The target was a DUF4325 domain-containing protein from Acinetobacter: MMEDYMLIDVAENFSDSPSGRYSSDGKYSGENFLNLWLLPNISKYKKIILDFSGVLGYGSSFLEEAFGGLVRKTNMSKDEFTSKIEIRSSNDPFLISEINQYVDEELKRNKC

The starting binder was an antibody Fv: VH: EVTLKESGPALVKPTQTLTLTCTFSGFSLSSVLFIGGWIRQPPGKALEWLANIDVFDEKHYNPSLKNRLTISKDTSKNQVVLTMTNMDPVDTATYYCARGYLRAFDVWGQGTMVTVSS VL: DIQMTQSPSSLSASVGDRVTITCLASEDIPKYLAWYQQKPGKAPKLLIYAADKLQSGVPSRFSGSGSGTDYTLTISSLQPEDFATYYCQQKKPKSATFGGGTKVEIK

This is the structural model for those sequences.
Amino acid sequence: MMEDYMLIDVAENFSDSPSGRYSSDGKYSGENFLNLWLLPNISKYKKIILDFSGVLGYGSSFLEEAFGGLVRKTNMSKDEFTSKIEIRSSNDPFLISEINQYVDEELKRNKC
Amino acid sequence: EVTLKESGPALVKPTQTLTLTCTFSGFSLSSVLFIGGWIRQPPGKALEWLANIDVFDEKHYNPSLKNRLTISKDTSKNQVVLTMTNMDPVDTATYYCARGYLRAFDVWGQGTMVTVSS
Amino acid sequence: DIQMTQSPSSLSASVGDRVTITCLASEDIPKYLAWYQQKPGKAPKLLIYAADKLQSGVPSRFSGSGSGTDYTLTISSLQPEDFATYYCQQKKPKSATFGGGTKVEIK
Repeated sequence: MMEDYMLIDVAENFSDSPSGRYSSDGKYSGENFLNLWLLPNISKYKKIILDFSGVLGYGSSFLEEAFGGLVRKTNMSKDEFTSKIEIRSSNDPFLISEINQYVDEELKRNKC
Repeated sequence: EVTLKESGPALVKPTQTLTLTCTFSGFSLSSVLFIGGWIRQPPGKALEWLANIDVFDEKHYNPSLKNRLTISKDTSKNQVVLTMTNMDPVDTATYYCARGYLRAFDVWGQGTMVTVSS
Repeated sequence: DIQMTQSPSSLSASVGDRVTITCLASEDIPKYLAWYQQKPGKAPKLLIYAADKLQSGVPSRFSGSGSGTDYTLTISSLQPEDFATYYCQQKKPKSATFGGGTKVEIK
């Protein structure tokens, strides 16, 4: 039975300054977030809520590997992404659009 | 249901080291949401935060006590451990463990009273 | 290190009264504030998280408000079971600070 929601406080549970693309770049990298936080839980919950409040800064490589990487590894559609992933950000109004840009770019690469 | 239970000595002599263990039930220390904390309360006084530990084994301490505190976890036993060195009678308090969630401590143990005296 | 100044330190009130407790942070802590109730001999119980969100199972007579540095817990109609000590707590990532507490006594 799939549970309803998982809420992740990114700044508290993961990092207030996530950065880097691959696990070799450090433990707060996009690949670590994808492999340890997103992928194990995407099938357990109807929705994963990611609260970025309190995140002081993040790298573009972190966002692309985490969210572009999610689409890349699961082949999910845009509709599946928006139903499964909710981004909350009270202090960075551009974060959601940047994440959507990386997701949309990855979806273009996978068109058959 | 998530429950937490503190265990350790009720009486410690001055200068000795206190070791307290918190056992989590119904919630895994392997969870990416895991945050465990220790808070103490001297009799009749306010709550004082001591330390936190998370799934990454990142540790943070109350700055006024950091030289005396060590927090650790044993994921296989689902336990969080606090060690406090050089105990003094002013450290007499009830010691609580608690789970961090949503910028609060949402589940608390019942607490264990530690008396420091000769 | 963030200081939390809680006031008053104690108060006496009658059943049915509206009670207001305040907490001042030494710097902005947007939404990073919780309120706890502690009855004698018991562990603290979470009432309010994220400044204004009611924890599950907590009576609706409790409410939180505030922003920036100024935060308030309100009990709209004090009940006999509400005599307790109340604590505010800030939690920026990876650290926590409690206020000094407010003891509420029923007249």

The site comprised a target strand (M6 to D9), helical residues including A11, E12, F14 and W37, and loops bearing K27, Y28, S53 and G54. Numbering is sequential along each chain. All complexes were modeled and all binding outcomes predicted from them, with nothing measured. Each mutant was built on, and compared with, the best design so far, called the incumbent.

## Mutant 1

Heavy Y101L was combined with light Y32Q. The heavy tyrosine had no consistent target contact, while the light one hydrogen-bonded to the backbone of target G54. Predicted binding was far weaker. No reliable complex emerged, and the two mutations' effects could not be separated.

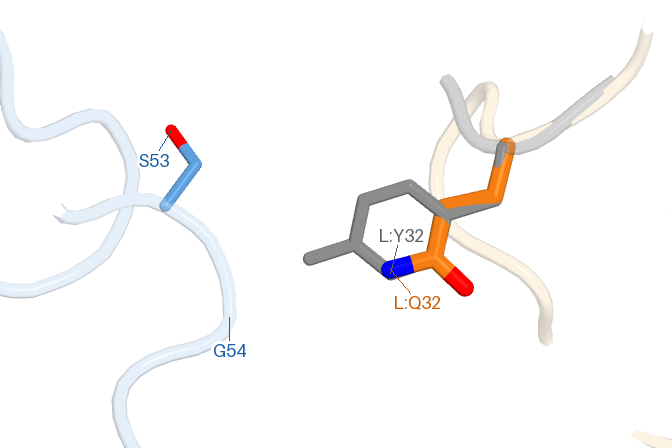
Light Y32Q is overlaid on the incumbent's pose near target S53 and G54, with the old side chain gray, the new one orange and target residues blue. In every panel, a dashed line is a polar contact in that particular model; the text follows the consensus of the predictions, so the two can differ.

## Mutant 2

Heavy R103K replaced a CDR-H3 arginine that lay against target D9, formed a salt bridge with it and hydrogen-bonded to the target S53 backbone. The calculation strongly disfavored it. The binder could not be placed with confidence. Lysine retained the charge, but probably could not reproduce the multiple hydrogen bonds of the flat guanidinium group.

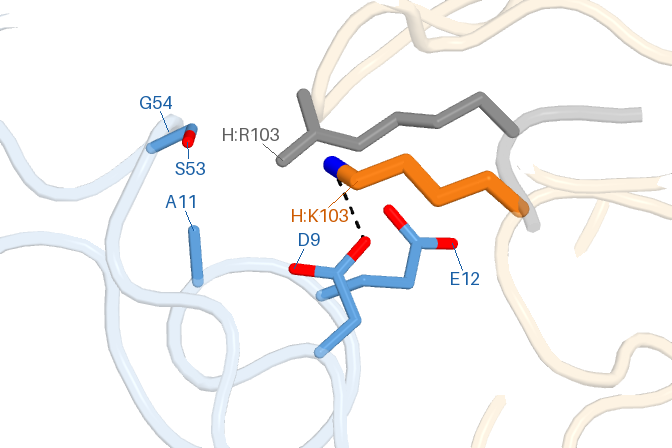
Heavy R103K is shown with target D9, E12 and S53.

## Mutant 3

Heavy V32K altered a CDR-H1 valine resting against target W37. It was predicted to impair binding severely. The binding geometry was uncertain, but a long, charged side chain plausibly suited this nonpolar contact poorly.

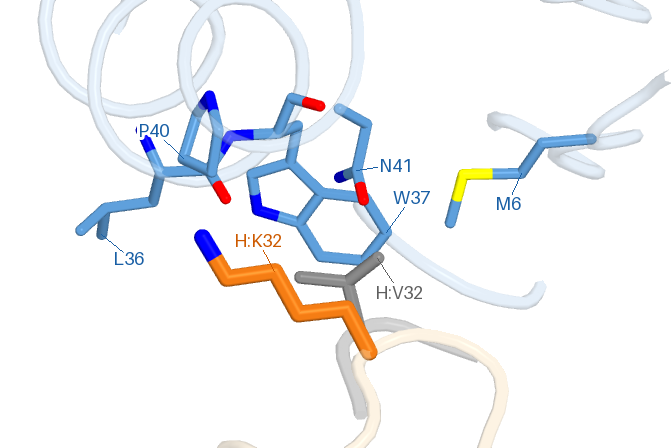
Heavy V32K is overlaid on the incumbent's pose near target L36 and W37.

## Mutant 4

Heavy L33D and heavy E58D were introduced together. The leucine had contacted target M6 and I8, and the glutamate had made a salt bridge to target K27 and a hydrogen bond to target Y28. The pair was far inferior by the score and gave no dependable pose. A carboxylate beside the strand's nonpolar residues may have been costly, although this mutant alone could not assign the loss.

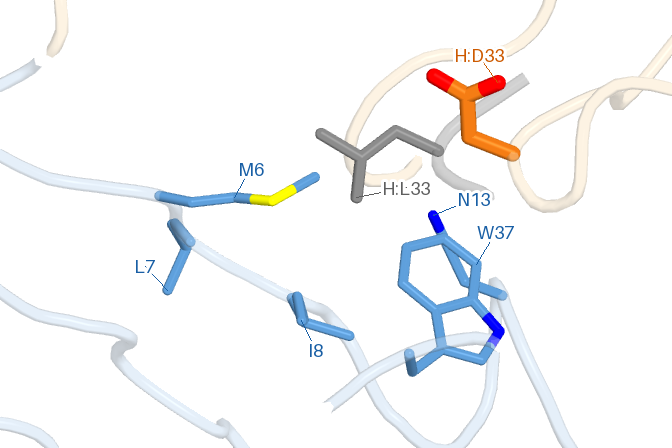
Heavy L33D is shown with target M6, I8 and W37.

## Mutant 5

Heavy F56R replaced a CDR-H2 ring nestled among target F14, K27, Y28 and W37. Predicted binding was much weaker, and the complex was poorly defined. Arginine presumably brought an unwelcome charge into a largely aromatic patch bordered by a lysine.

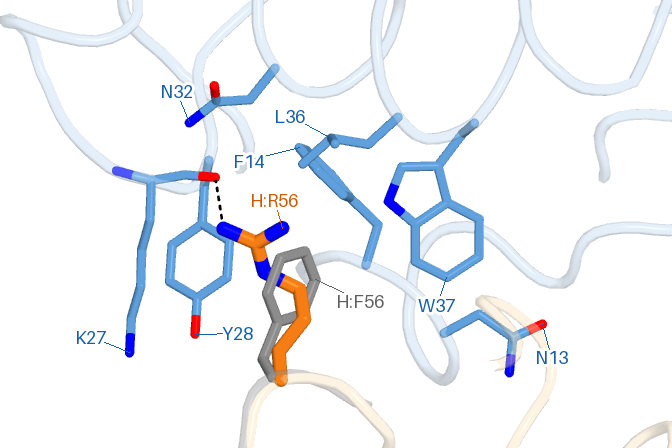
Heavy F56R is shown with target F14, K27, Y28 and W37.

## Mutant 6

Heavy R103N exchanged the arginine linking target D9 and S53 for a neutral amide. It was predicted to diminish binding greatly. No trustworthy pose was obtained, probably because asparagine lacked both the charge and the reach for those contacts.

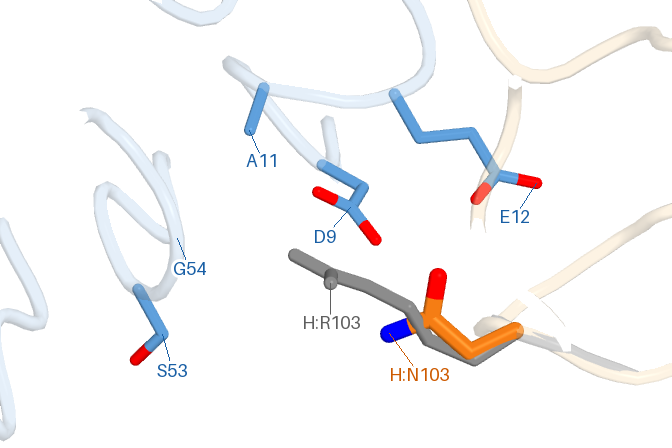
Heavy R103N is overlaid on the incumbent's pose near target D9 and S53.

## Mutant 7

Heavy R103H and light Y32N changed, respectively, the partner of target D9 and S53 and the partner of target G54. The calculation heavily disfavored the combination and left its placement unresolved. Histidine, short and mostly uncharged, was unlikely to preserve the salt bridge, but either mutation could have contributed.

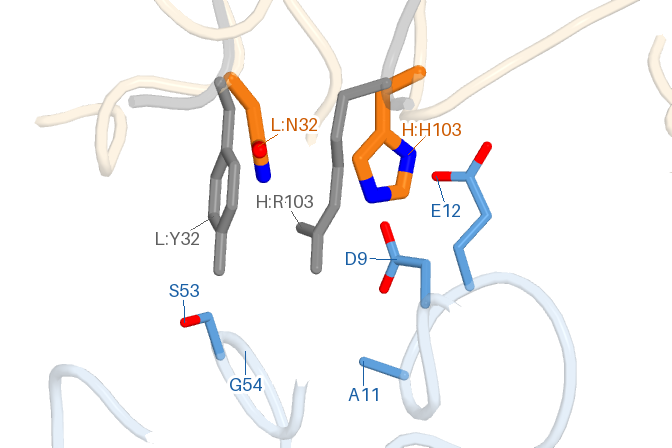
Heavy R103H and light Y32N are overlaid on the incumbent's pose near target D9, S53 and G54.

## Mutant 8

Heavy E58D, now alone, shortened the CDR-H2 acid that engaged target K27 and Y28. It was predicted to improve binding and was carried forward. Both the salt bridge and the hydrogen bond persisted, so aspartate may have made them with less flexibility to surrender. This result also implicated heavy L33D in the loss seen with mutant 4.

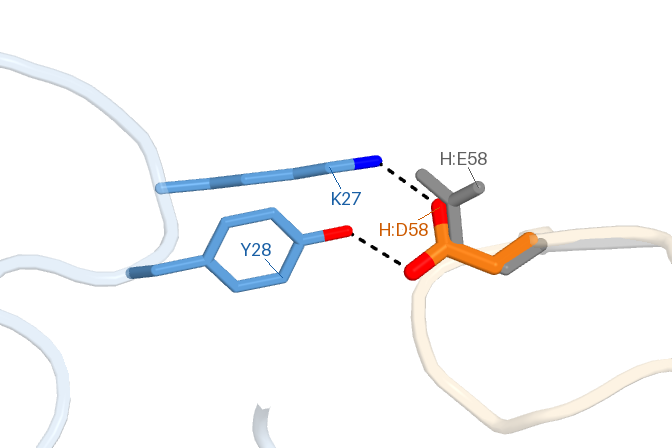
Heavy E58D is shown with target K27 and Y28.

## Mutant 9

Heavy V32M lengthened the side chain touching target W37. The mutant was far inferior by the score. Methionine reached target L36 as well as W37, and heavy F56 traded target Y28 for L36. Heavy L33 lost target I8, and heavy V55 lost target W37. The added length apparently disturbed the neighbors' packing.

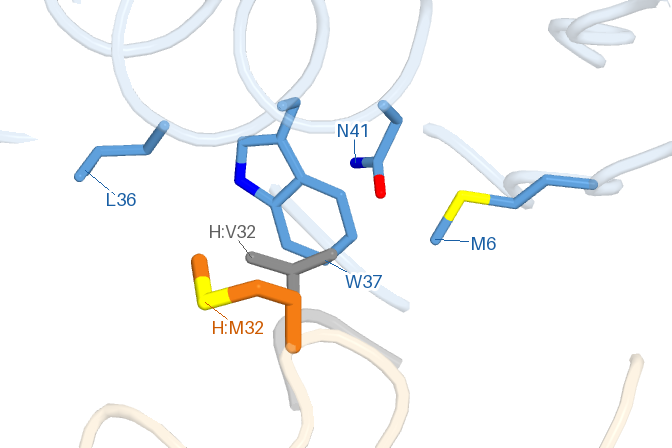
Heavy V32M is shown with target L36 and W37.

## Mutant 10

Heavy R103L put a hydrocarbon side chain where arginine had bonded to target D9 and S53. Predicted binding was far weaker, with no well-defined complex. Leucine could make neither polar interaction and probably left the target carboxylate unpaired.

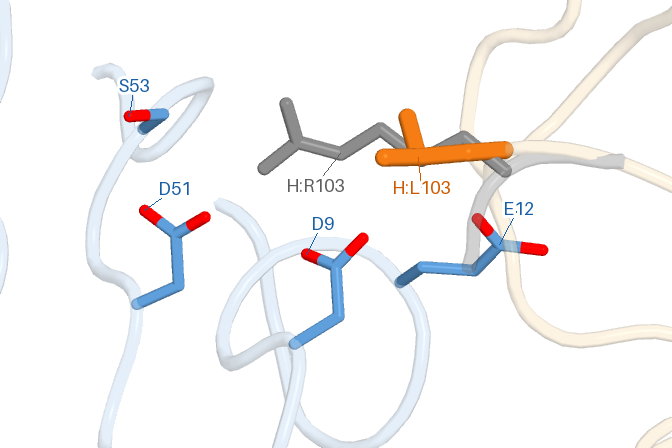
Heavy R103L is overlaid on the incumbent's pose near target D9, E12 and S53.

## Mutant 11

Heavy V32L added one carbon to the residue lying against target W37. It was predicted to impair binding. Leucine kept that contact, but heavy L33 exchanged target I8 for W37, and heavy V55 parted from target W37. As with methionine, the larger residue seemed to unsettle its neighbors.

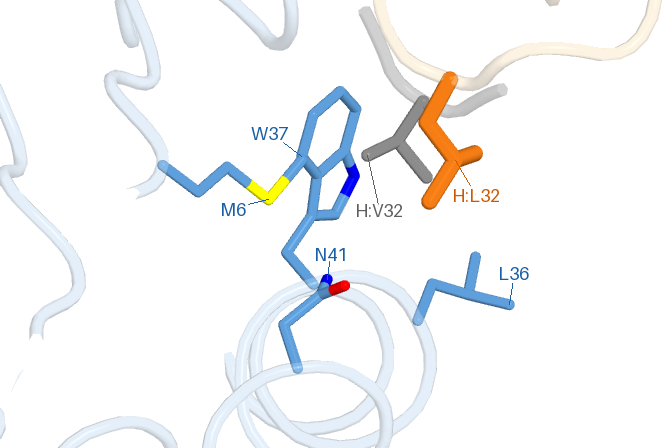
Heavy V32L is shown with target M6, L36 and W37.

## Mutant 12

Light P93W replaced a CDR-L3 proline that touched target A11. The calculation favored the mutant, which became the incumbent. Tryptophan lay against target L56, and light K94 gained hydrogen bonds to the backbone of target A11 and E12. Heavy L33 exchanged target I8 for N13. Removing proline's backbone constraint may have let the loop settle better, so the benefit did not necessarily come from the new ring.

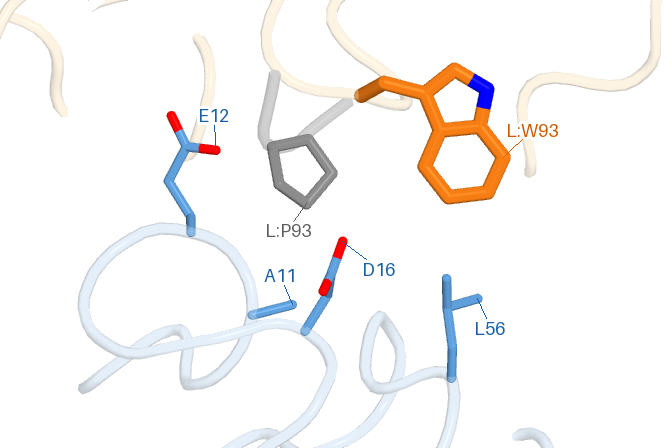
Light P93W is shown with target A11, E12 and L56.

## Mutant 13

Heavy D58S removed the acid bound to target K27 and Y28, while heavy L102I reshaped a CDR-H3 residue touching target L7. Together they were predicted to diminish binding. Isoleucine still met target L7, whereas serine made no lasting contact. The missing polar bonds were the likelier cause, though neither mutation was tested alone.

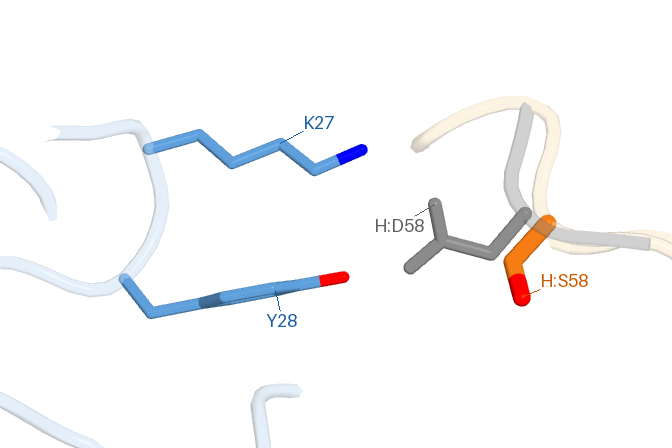
Heavy D58S is shown with target K27 and Y28.

## Mutant 14

Light W93G removed the side chain resting on target L56. Predicted binding was essentially unchanged, and the incumbent was retained. Glycine only grazed target E12, suggesting that the earlier gain owed more to losing proline than to adding tryptophan.

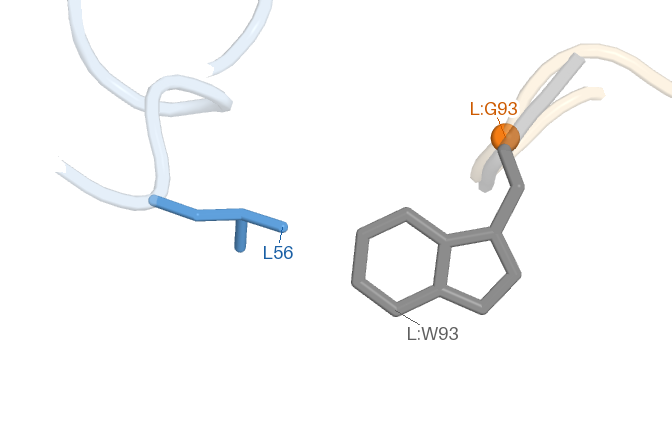
Light W93G is shown with target L56.

## Mutant 15

Heavy V32Y and heavy F56Q changed two residues that contacted target W37, the phenylalanine also touching target F14, K27 and Y28. The calculation disfavored the pair. Tyrosine spread across target L36, W37, P40 and N41. Glutamine touched target F14 and W37 and hydrogen-bonded to the backbone of target N13 and F14, with a further backbone hydrogen bond to target K27. These contacts perhaps failed to repay the cost of burying polar groups and losing target Y28, but the mutations' shares were unknown.

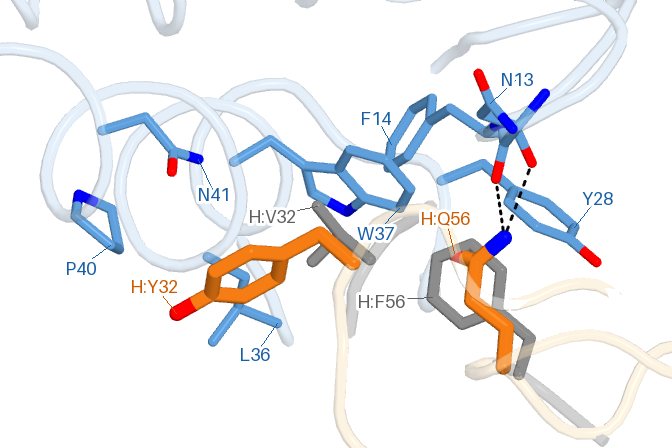
Heavy V32Y and F56Q are shown with target N13, F14, L36 and W37.

## Mutant 16

Light Y32F was paired with light W93L. In the incumbent, the tyrosine hydrogen-bonded to the target S53 backbone and the tryptophan contacted target L56. The mutant was about level by the score and was not adopted. Phenylalanine merely brushed target S53 and G54, as leucine did target E12. Neither original contact appeared essential.

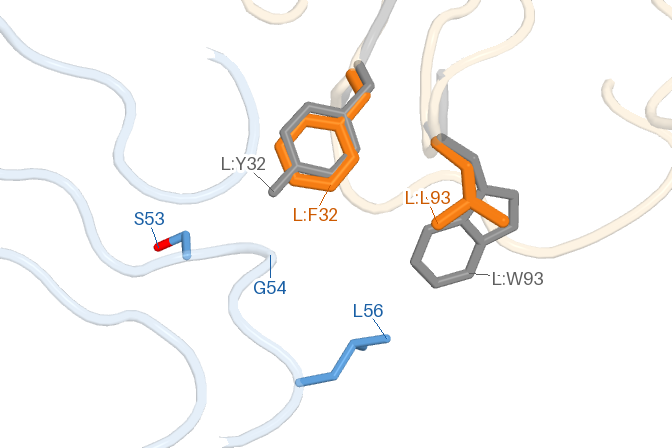
Light Y32F and W93L are shown with target S53, G54 and L56.

## Mutant 17

Heavy D54N and heavy F56L were combined in CDR-H2. The aspartate had no stable target contact, and the phenylalanine sat among target F14, K27, Y28 and W37. The pair was predicted to boost binding, and both mutations were kept.

Asparagine hydrogen-bonded to the target E12 backbone. Leucine retained the aromatic contacts and made a backbone hydrogen bond to target K27. Heavy D58 settled against target Y28, and heavy L33 returned from target N13 to I8. Light K94 gained a salt bridge to target D16 while losing its bond to the target E12 backbone. Removing a negative charge near target E12 and fitting a smaller nonpolar residue could each have helped, but neither effect was isolated.

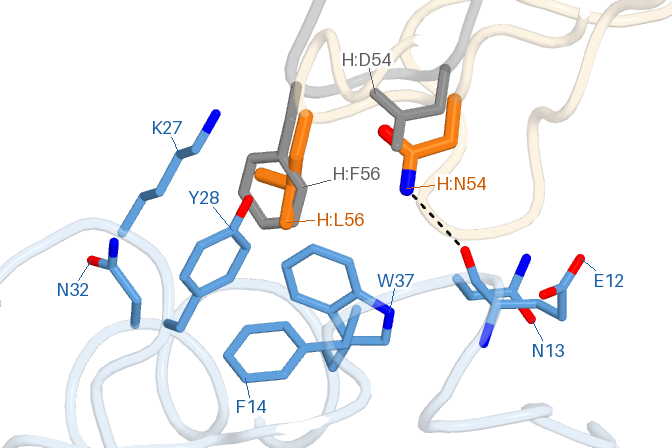
Heavy D54N and F56L are shown with target E12, F14, K27, Y28 and W37.

## Mutant 18

Heavy L56I moved the branch point of the residue touching target F14, Y28 and W37, which also made a backbone hydrogen bond to target K27. Predicted binding was weaker. Isoleucine kept all these contacts, so they did not explain the result. Light K94 lost its salt bridge to target D16, possibly reflecting a small shift of the binder.

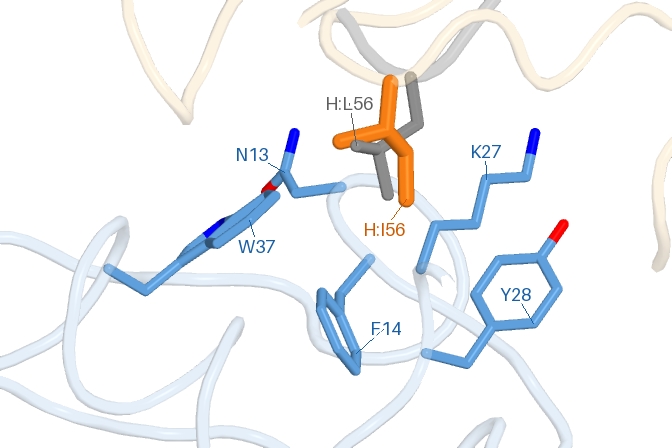
Heavy L56I is shown with target F14, K27, Y28 and W37.

## Final design and target preferences

Mutant 17 was the best overall, carrying heavy D54N, F56L and E58D and light P93W. Its interface was modeled with confidence, and its predicted binding was far stronger than that of the starting Fv.

Its sequence was: VH: EVTLKESGPALVKPTQTLTLTCTFSGFSLSSVLFIGGWIRQPPGKALEWLANINVLDDKHYNPSLKNRLTISKDTSKNQVVLTMTNMDPVDTATYYCARGYLRAFDVWGQGTMVTVSS VL: DIQMTQSPSSLSASVGDRVTITCLASEDIPKYLAWYQQKPGKAPKLLIYAADKLQSGVPSRFSGSGSGTDYTLTISSLQPEDFATYYCQQKKWKSATFGGGTKVEIK

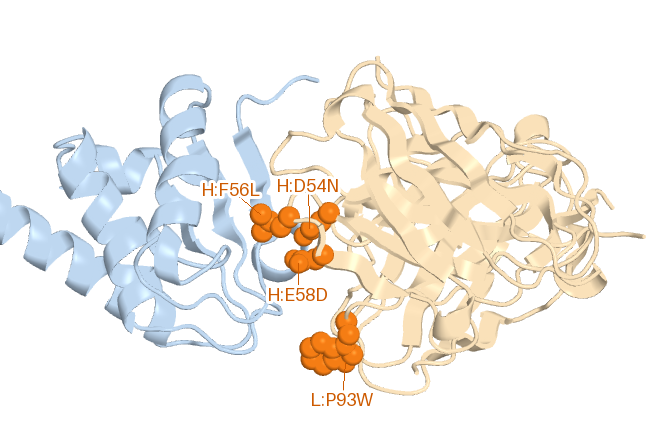
The final complex is shown with the target pale blue, the binder pale orange and side chains that differ from the start as orange spheres.

The predictions favored matched charges around a closely fitted nonpolar patch. Target D9 called for arginine at heavy 103, where every mutant with a replacement, even lysine, fared far worse. Target K27 and Y28 were best served by aspartate at heavy 58. Light K91 and K94 paired with target E12, and light K94 also with target D16, although neither lysine was varied.

Around target W37 and the adjoining strand, the calculation preferred compact valine at heavy 32, nonpolar leucine at heavy 33, and leucine at heavy 56 together with neutral asparagine at heavy 54. Light 93 tolerated very different residues once proline was gone. The predictions argued against charge at heavy 32, 33 or 56, longer side chains at heavy 32 and isoleucine at heavy 56. Preserving the neighbors' packing appeared to matter more than adding contacts.